The target, a thioesterase domain-containing protein from Sphingomonadales: MTEMLELPAYARSLGITICDEEAGMPVVSVDFGPNVEGRPAHFHGGATAGLLETAGYAALHAALTAAGRDPLLKPINITVQYLAAGKSRASFAVGRITRLGRRNANVTVEAWQDDRNRPIATAVMNILMV

The starting design, a 73-residue minibinder: DNYRNYYYYIYYYLYDEYQAGRLTPTKDDGFSPADALARFKRAIRNAKNADELDDALDELIDELEEHVDFRPN

The site lay across the target's strands, where hydrophobic I76, L128 and V130 sat among K74 and the asparagines N77, N104, N106 and N126. Target R99 and the loop residues R102 and R103 added a positively charged patch. The binder laid helix 1 on the strands, faced the arginines with its acidic helix 3, and reached target K74 and V130 with its C-terminal loop. All structures and binding effects here were computed, and none was tested experimentally.

## Mutant 1: D58W

D58W, in helix 3, made a far poorer predicted binder than the start. The aspartate had rested against target R102 and R103, forming a salt bridge to R102. With tryptophan, the model found no reliable placement, perhaps because the bulky ring suited this charged loop badly.

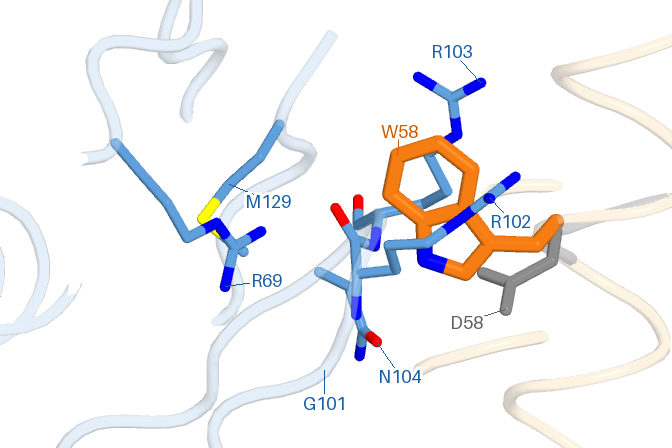
D58W overlaid on the earlier pose near target R102 and R103, with the old side chain gray, the new one orange and target residues blue. Here and below, any dashes link polar atoms that lie close in one sampled model; some don't hold up in repeat predictions, and the text doesn't count them.

## Mutant 2: Y6L, E65R

Y6L with E65R underperformed the start by a wide margin in silico. Binder Y6 had touched target N106, V124 and N126, whereas leucine reached only N126 and lost the backbone hydrogen bond there. E65R replaced a salt bridge to target R103 with neighboring positive charges. Repulsion was a plausible cost, though neither mutation was tested alone.

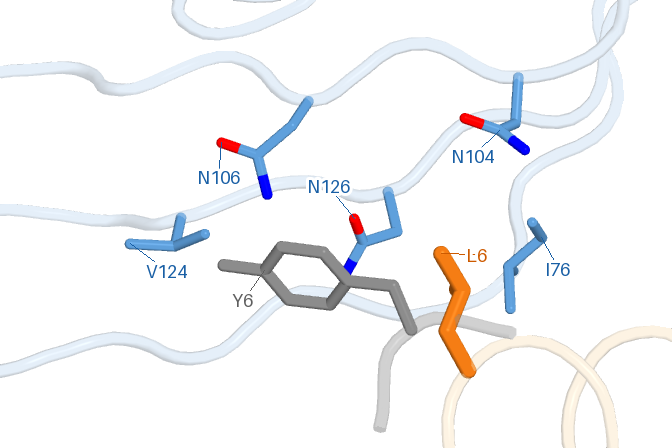
Y6L beside target N106, V124 and N126.

## Mutant 3: I10K, E65D, N73D

With I10K, E65D and N73D, the design was less likely to bind than the start, by the model. Lysine kept the isoleucine's contacts with target I76 and L128 and added hydrogen bonds to N104 and N126. Binder D65 still paired with target R103, but D73 lost the backbone hydrogen bond to target K74. Placing a charge against hydrophobic residues may have offset the new bonds.

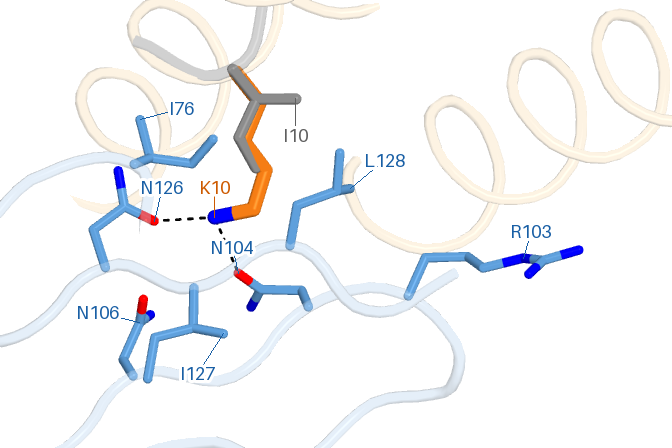
I10K among target I76, N104, N126 and L128.

## Mutant 4: Y9D

Y9D, in helix 1, gave a better predicted binder and became the running best. Tyrosine had simply leaned on target N77, while aspartate formed a hydrogen bond with it, probably a better match for an amide. Elsewhere, binder Y7 and D54 gained hydrogen bonds to target R99 and the R102 backbone, respectively, while binder D62 lost its salt bridge to R102.

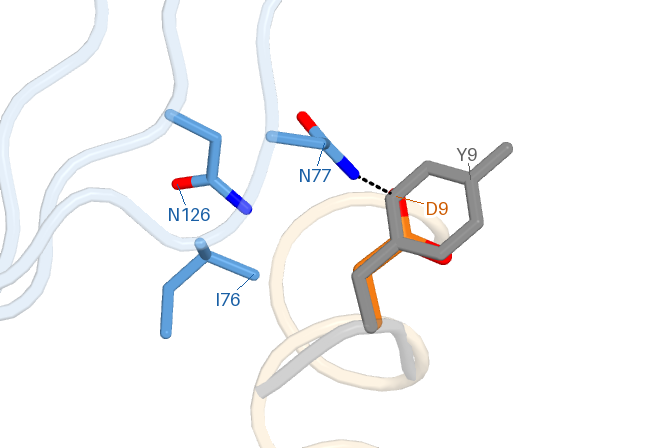
Y9D next to target I76, N77 and N126.

## Mutant 5: Y6F, L57K, N73L

Combining Y6F, L57K and N73L left the design far less likely to bind than the running best, by the model. No dependable pose emerged. Binder L57 had nestled against target R103, N104 and L128, an awkward place for a positive lysine. The other mutations, at residues with backbone hydrogen bonds to target N126 and K74, may also have contributed.

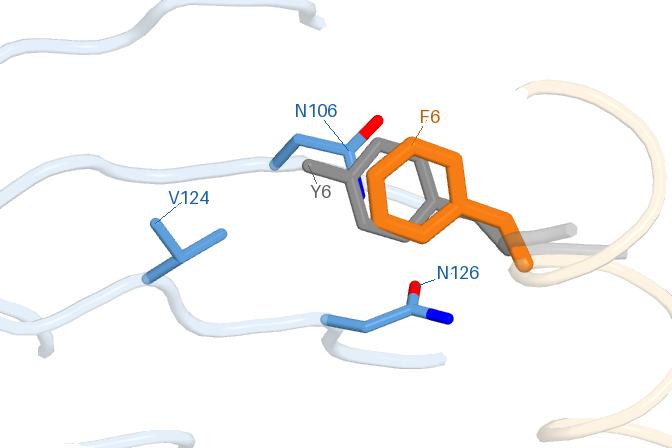
Y6F with target N106, V124 and N126.

## Mutant 6: I10F, D58L

The I10F and D58L mutant greatly underperformed the running best in silico, and its position on the target was uncertain. Phenylalanine may have crowded the spot where binder I10 met target I76 and N104. Leucine, meanwhile, could not replace the aspartate's salt bridges to target R102 and R103.

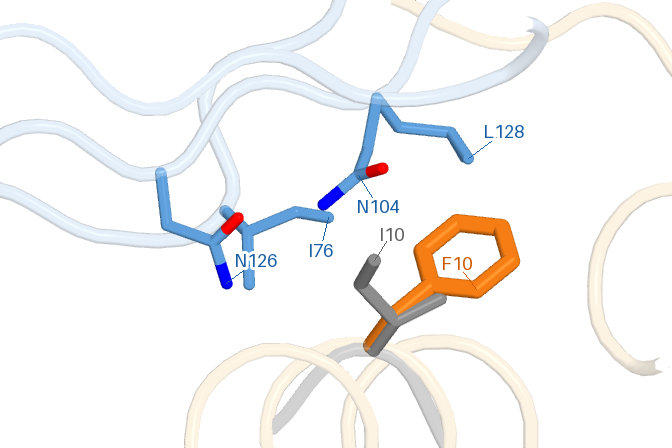
I10F superimposed on the earlier pose, near target I76, N104 and L128.

## Mutant 7: Y6N, I10L, D54Y

Y6N, I10L and D54Y together produced a far poorer predicted binder than the running best. The first two altered helix 1's contacts with the strands, and the third removed a carboxylate that had held both the side chain and backbone of target R102. Without a trustworthy pose, their effects could not be separated.

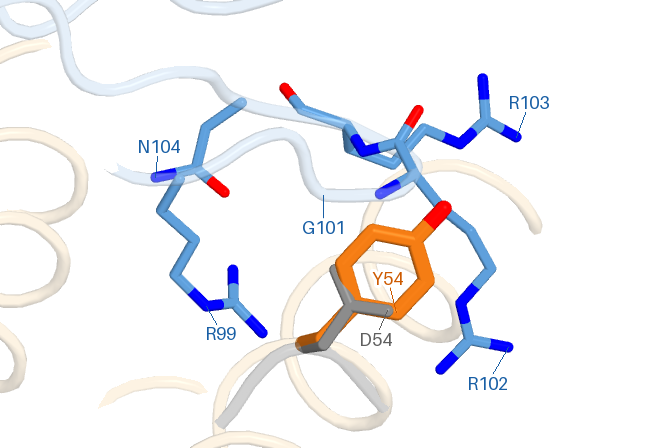
D54Y placed on the earlier pose, beside target R99, R102 and N104.

## Mutant 8: I61N

By the model, I61N alone made the design far less likely to bind than the running best. This helix 3 isoleucine had lain against target R103, and the mutant had no convincing pose. Arginine has a hydrocarbon stem beneath its charged tip, and a small polar asparagine probably covered it poorly.

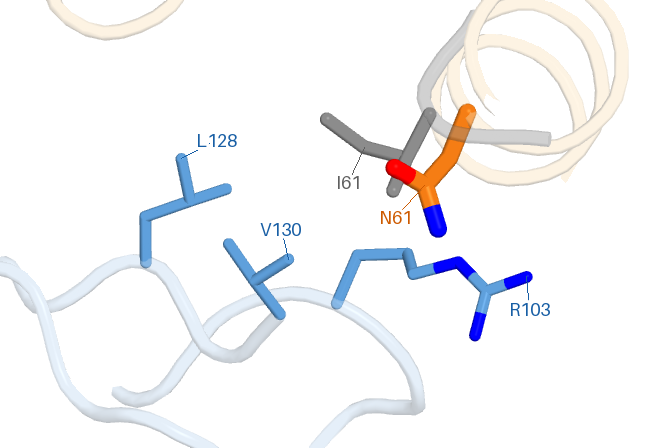
I61N near target R103, L128 and V130.

## Mutant 9: D58Y, E65D, N73A

D58Y, E65D and N73A yielded a much poorer predicted binder than the running best. The model could not settle on a complex. The original acids had paired with the target's arginine loop, and binder N73 had bonded to target K74. Given D58W, another ring at position 58 was a reasonable suspect.

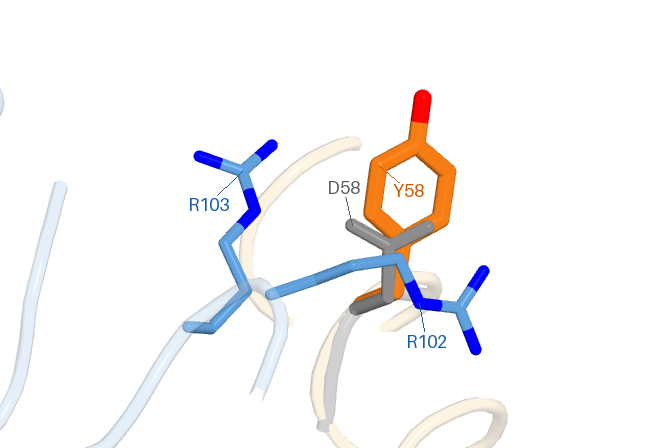
D58Y overlaid on the earlier pose at target R102 and R103.

## Mutant 10: Y3H, F70I

Y3H with F70I outperformed the running best in silico, and both were carried forward alongside Y9D. Histidine only grazed target R99, where tyrosine had packed. In the binder's terminal loop, F70I exchanged contact with target V130 for a backbone hydrogen bond to K74. Binder I61 and R71 also reached target L128 and L72, respectively, suggesting that this end sat more snugly.

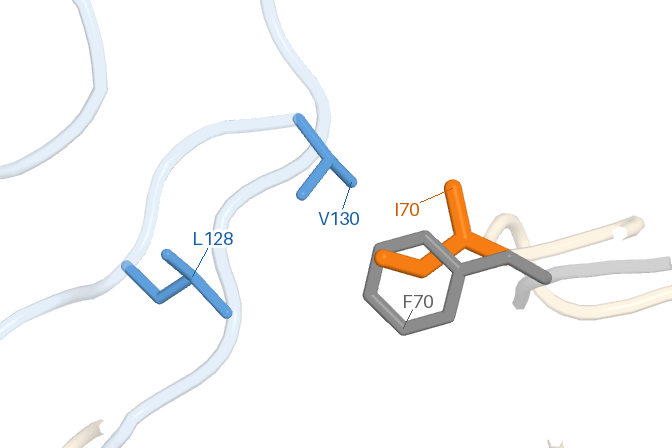
F70I alongside target L128 and V130.

## Mutant 11: Y7Q, D55Q, R71L

Adding Y7Q, D55Q and R71L made a poorer predicted binder than the new running best. Binder position 7 lost its packing against target N104, and position 55 its salt bridge to target R102. Leucine merely brushed target K74, whereas the arginine had touched target L72 and bonded to the V130 backbone. Any of these losses could have mattered.

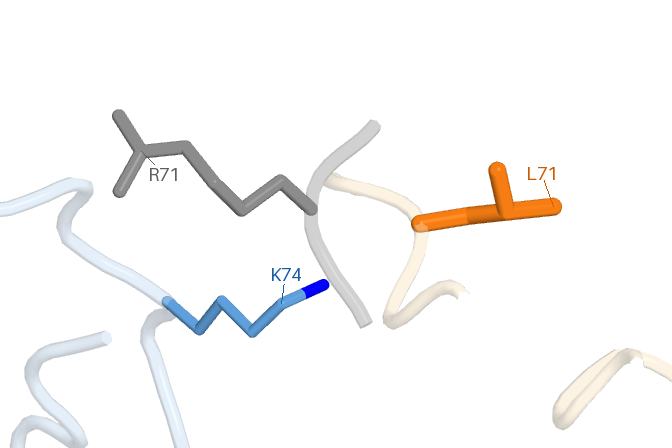
R71L near target K74, with the old binder laid onto the new pose.

## Mutant 12: H3E, Y6P, I10L

In silico, the helix 1 combination of H3E, Y6P and I10L fell far below the running best. Glutamate found no lasting partner, proline kept the backbone hydrogen bond to target N126, and leucine touched target I76, N104 and L128. These contacts explained little. Proline may have distorted the helix, and binder D54 also lost its bonds to target R102.

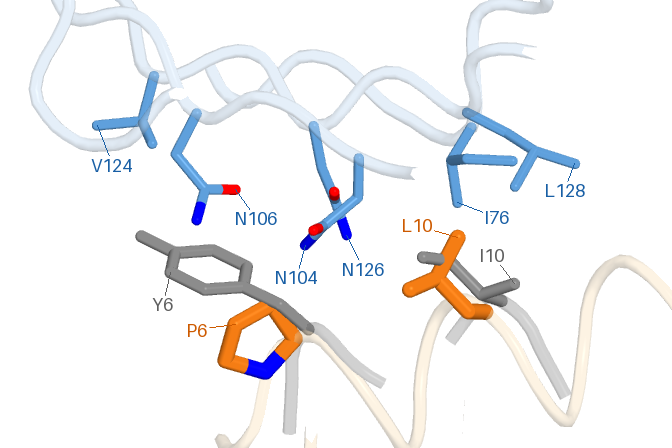
I10L and Y6P facing target I76, N104, N126 and L128.

## Mutant 13: Y6N, Y7I, V68S

With Y6N, Y7I and V68S, the design was more likely to bind, by the model, and became the running best. Asparagine kept the backbone hydrogen bond to target N126 but gave up N106 and V124. Isoleucine only skimmed target N104, and binder position 68 made no stable contact before or after.

The gain may have been indirect, with smaller side chains letting helix 3 resettle. Binder D51 and D62 gained salt bridges to target R99 and R102, respectively, and binder D54 traded its bonds with target R102 for a hydrogen bond to N104.

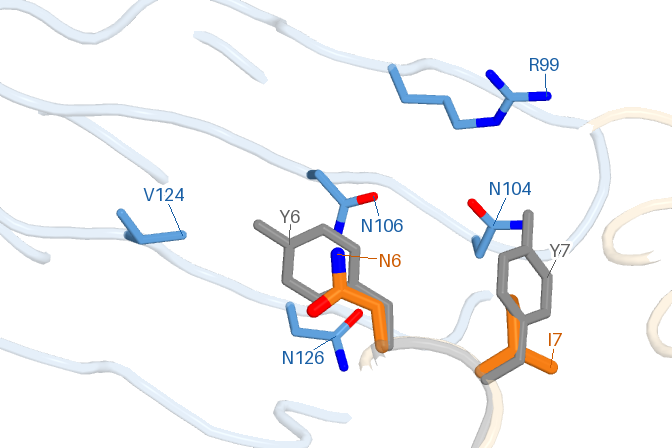
Y6N and Y7I near target R99, N104 and N126.

## Mutant 14: D9Q, D58F

D9Q plus D58F heavily underperformed the running best in silico, leaving no credible pose. The pair replaced the aspartates that had bonded to target N77 and R102. Phenylalanine fitted the pattern of hydrophobic residues faring badly at position 58, though glutamine may have shared the blame.

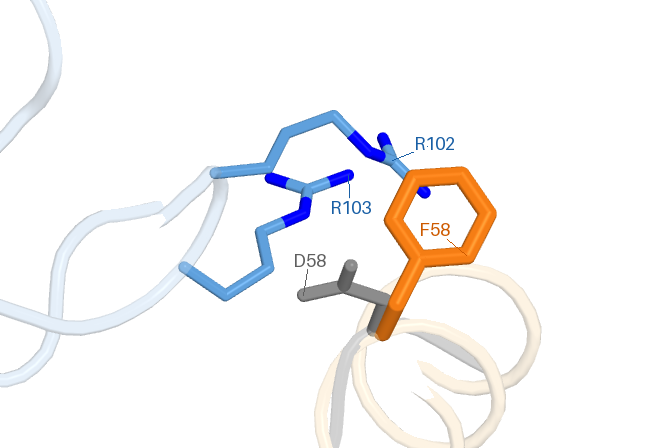
D58F set onto the earlier pose beside target R102 and R103.

## Mutant 15: D58N

D58N was about as likely to bind as the running best, by the model, and was not kept. Asparagine lost the salt bridge to target R102 but still lay against R102 and R103. Small size and polarity therefore seemed to matter more here than charge.

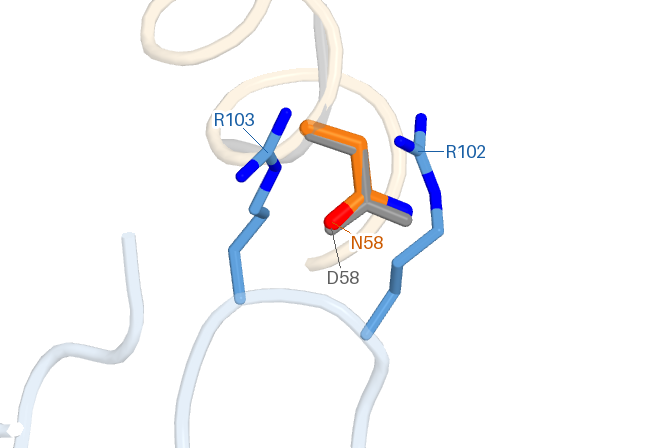
D58N with target R102 and R103.

## Mutant 16: Y15D, R45K, D58N

Y15D, R45K and D58N roughly matched the running best in silico, so it stayed unchanged. Asparagine behaved as before. Binder positions 15 and 45, in helices 1 and 2, had no persistent target contact in either form, which probably explained their tolerance.

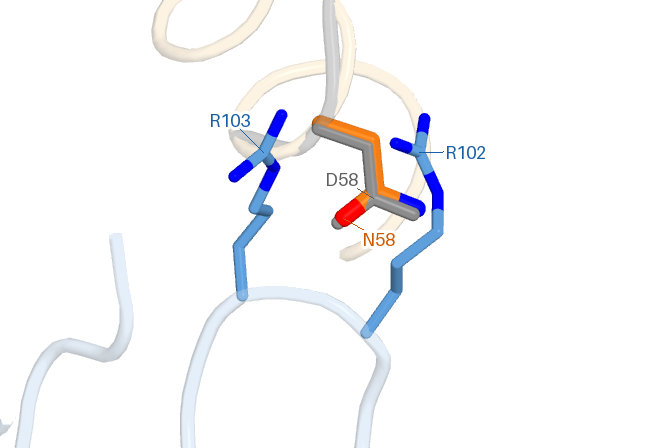
D58N in the triple mutant, beside target R102 and R103.

## Mutant 17: A50D

A50D gave a comparable predicted binder and was not adopted. Alanine in helix 3 had scarcely reached target R99, while aspartate formed a salt bridge with it. Binder D51 lost its own bridge to that arginine, so one acid apparently just replaced another.

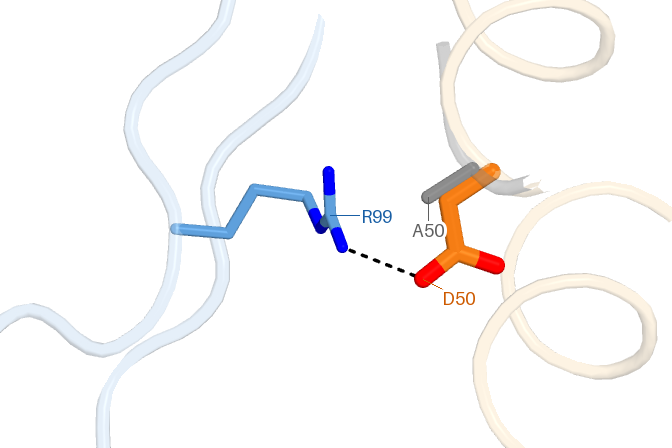
A50D next to target R99.

## What the target wants

The best design overall was mutant 13: DNHRNNIYDIYYYLYDEYQAGRLTPTKDDGFSPADALARFKRAIRNAKNADELDDALDELIDELEEHSDIRPN

It carried Y3H, Y6N, Y7I, Y9D, V68S and F70I, and was a far better predicted binder than the start, with a confidently modeled interface.

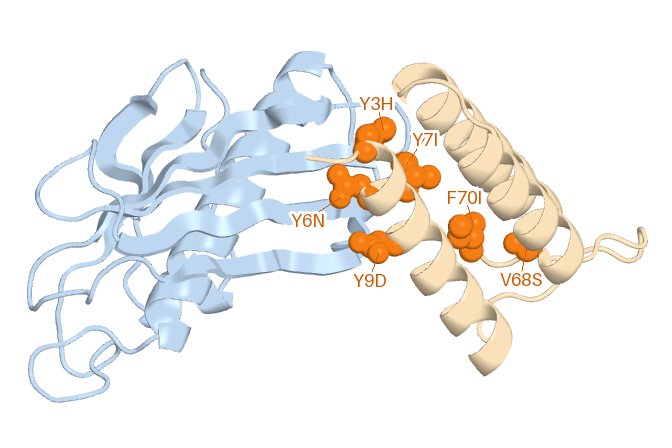
The final complex, with the target pale blue, the binder pale orange and side chains that differ from the start as orange spheres.

The predictions favored hydrophobic cover for target I76, L128 and V130, supplied by binder I10, Y13, L57, I61 and I70, with R71 bonding to the target backbone. Beside this patch, compact polar residues served well: binder D9 met target N77, and binder N6 met target N126. Binder acids D51, D54, D58, D62 and E65 answered the target's arginines, although asparagine sufficed at 58 and an extra acid at 50 brought no clear gain.

The clearest things to avoid, by the model, were a bulky hydrophobic residue at binder position 58 and a small polar one at 61. Positive charges at 10, 57 or 65 and proline at 6 also looked unfavorable, but appeared only in combination with other mutations.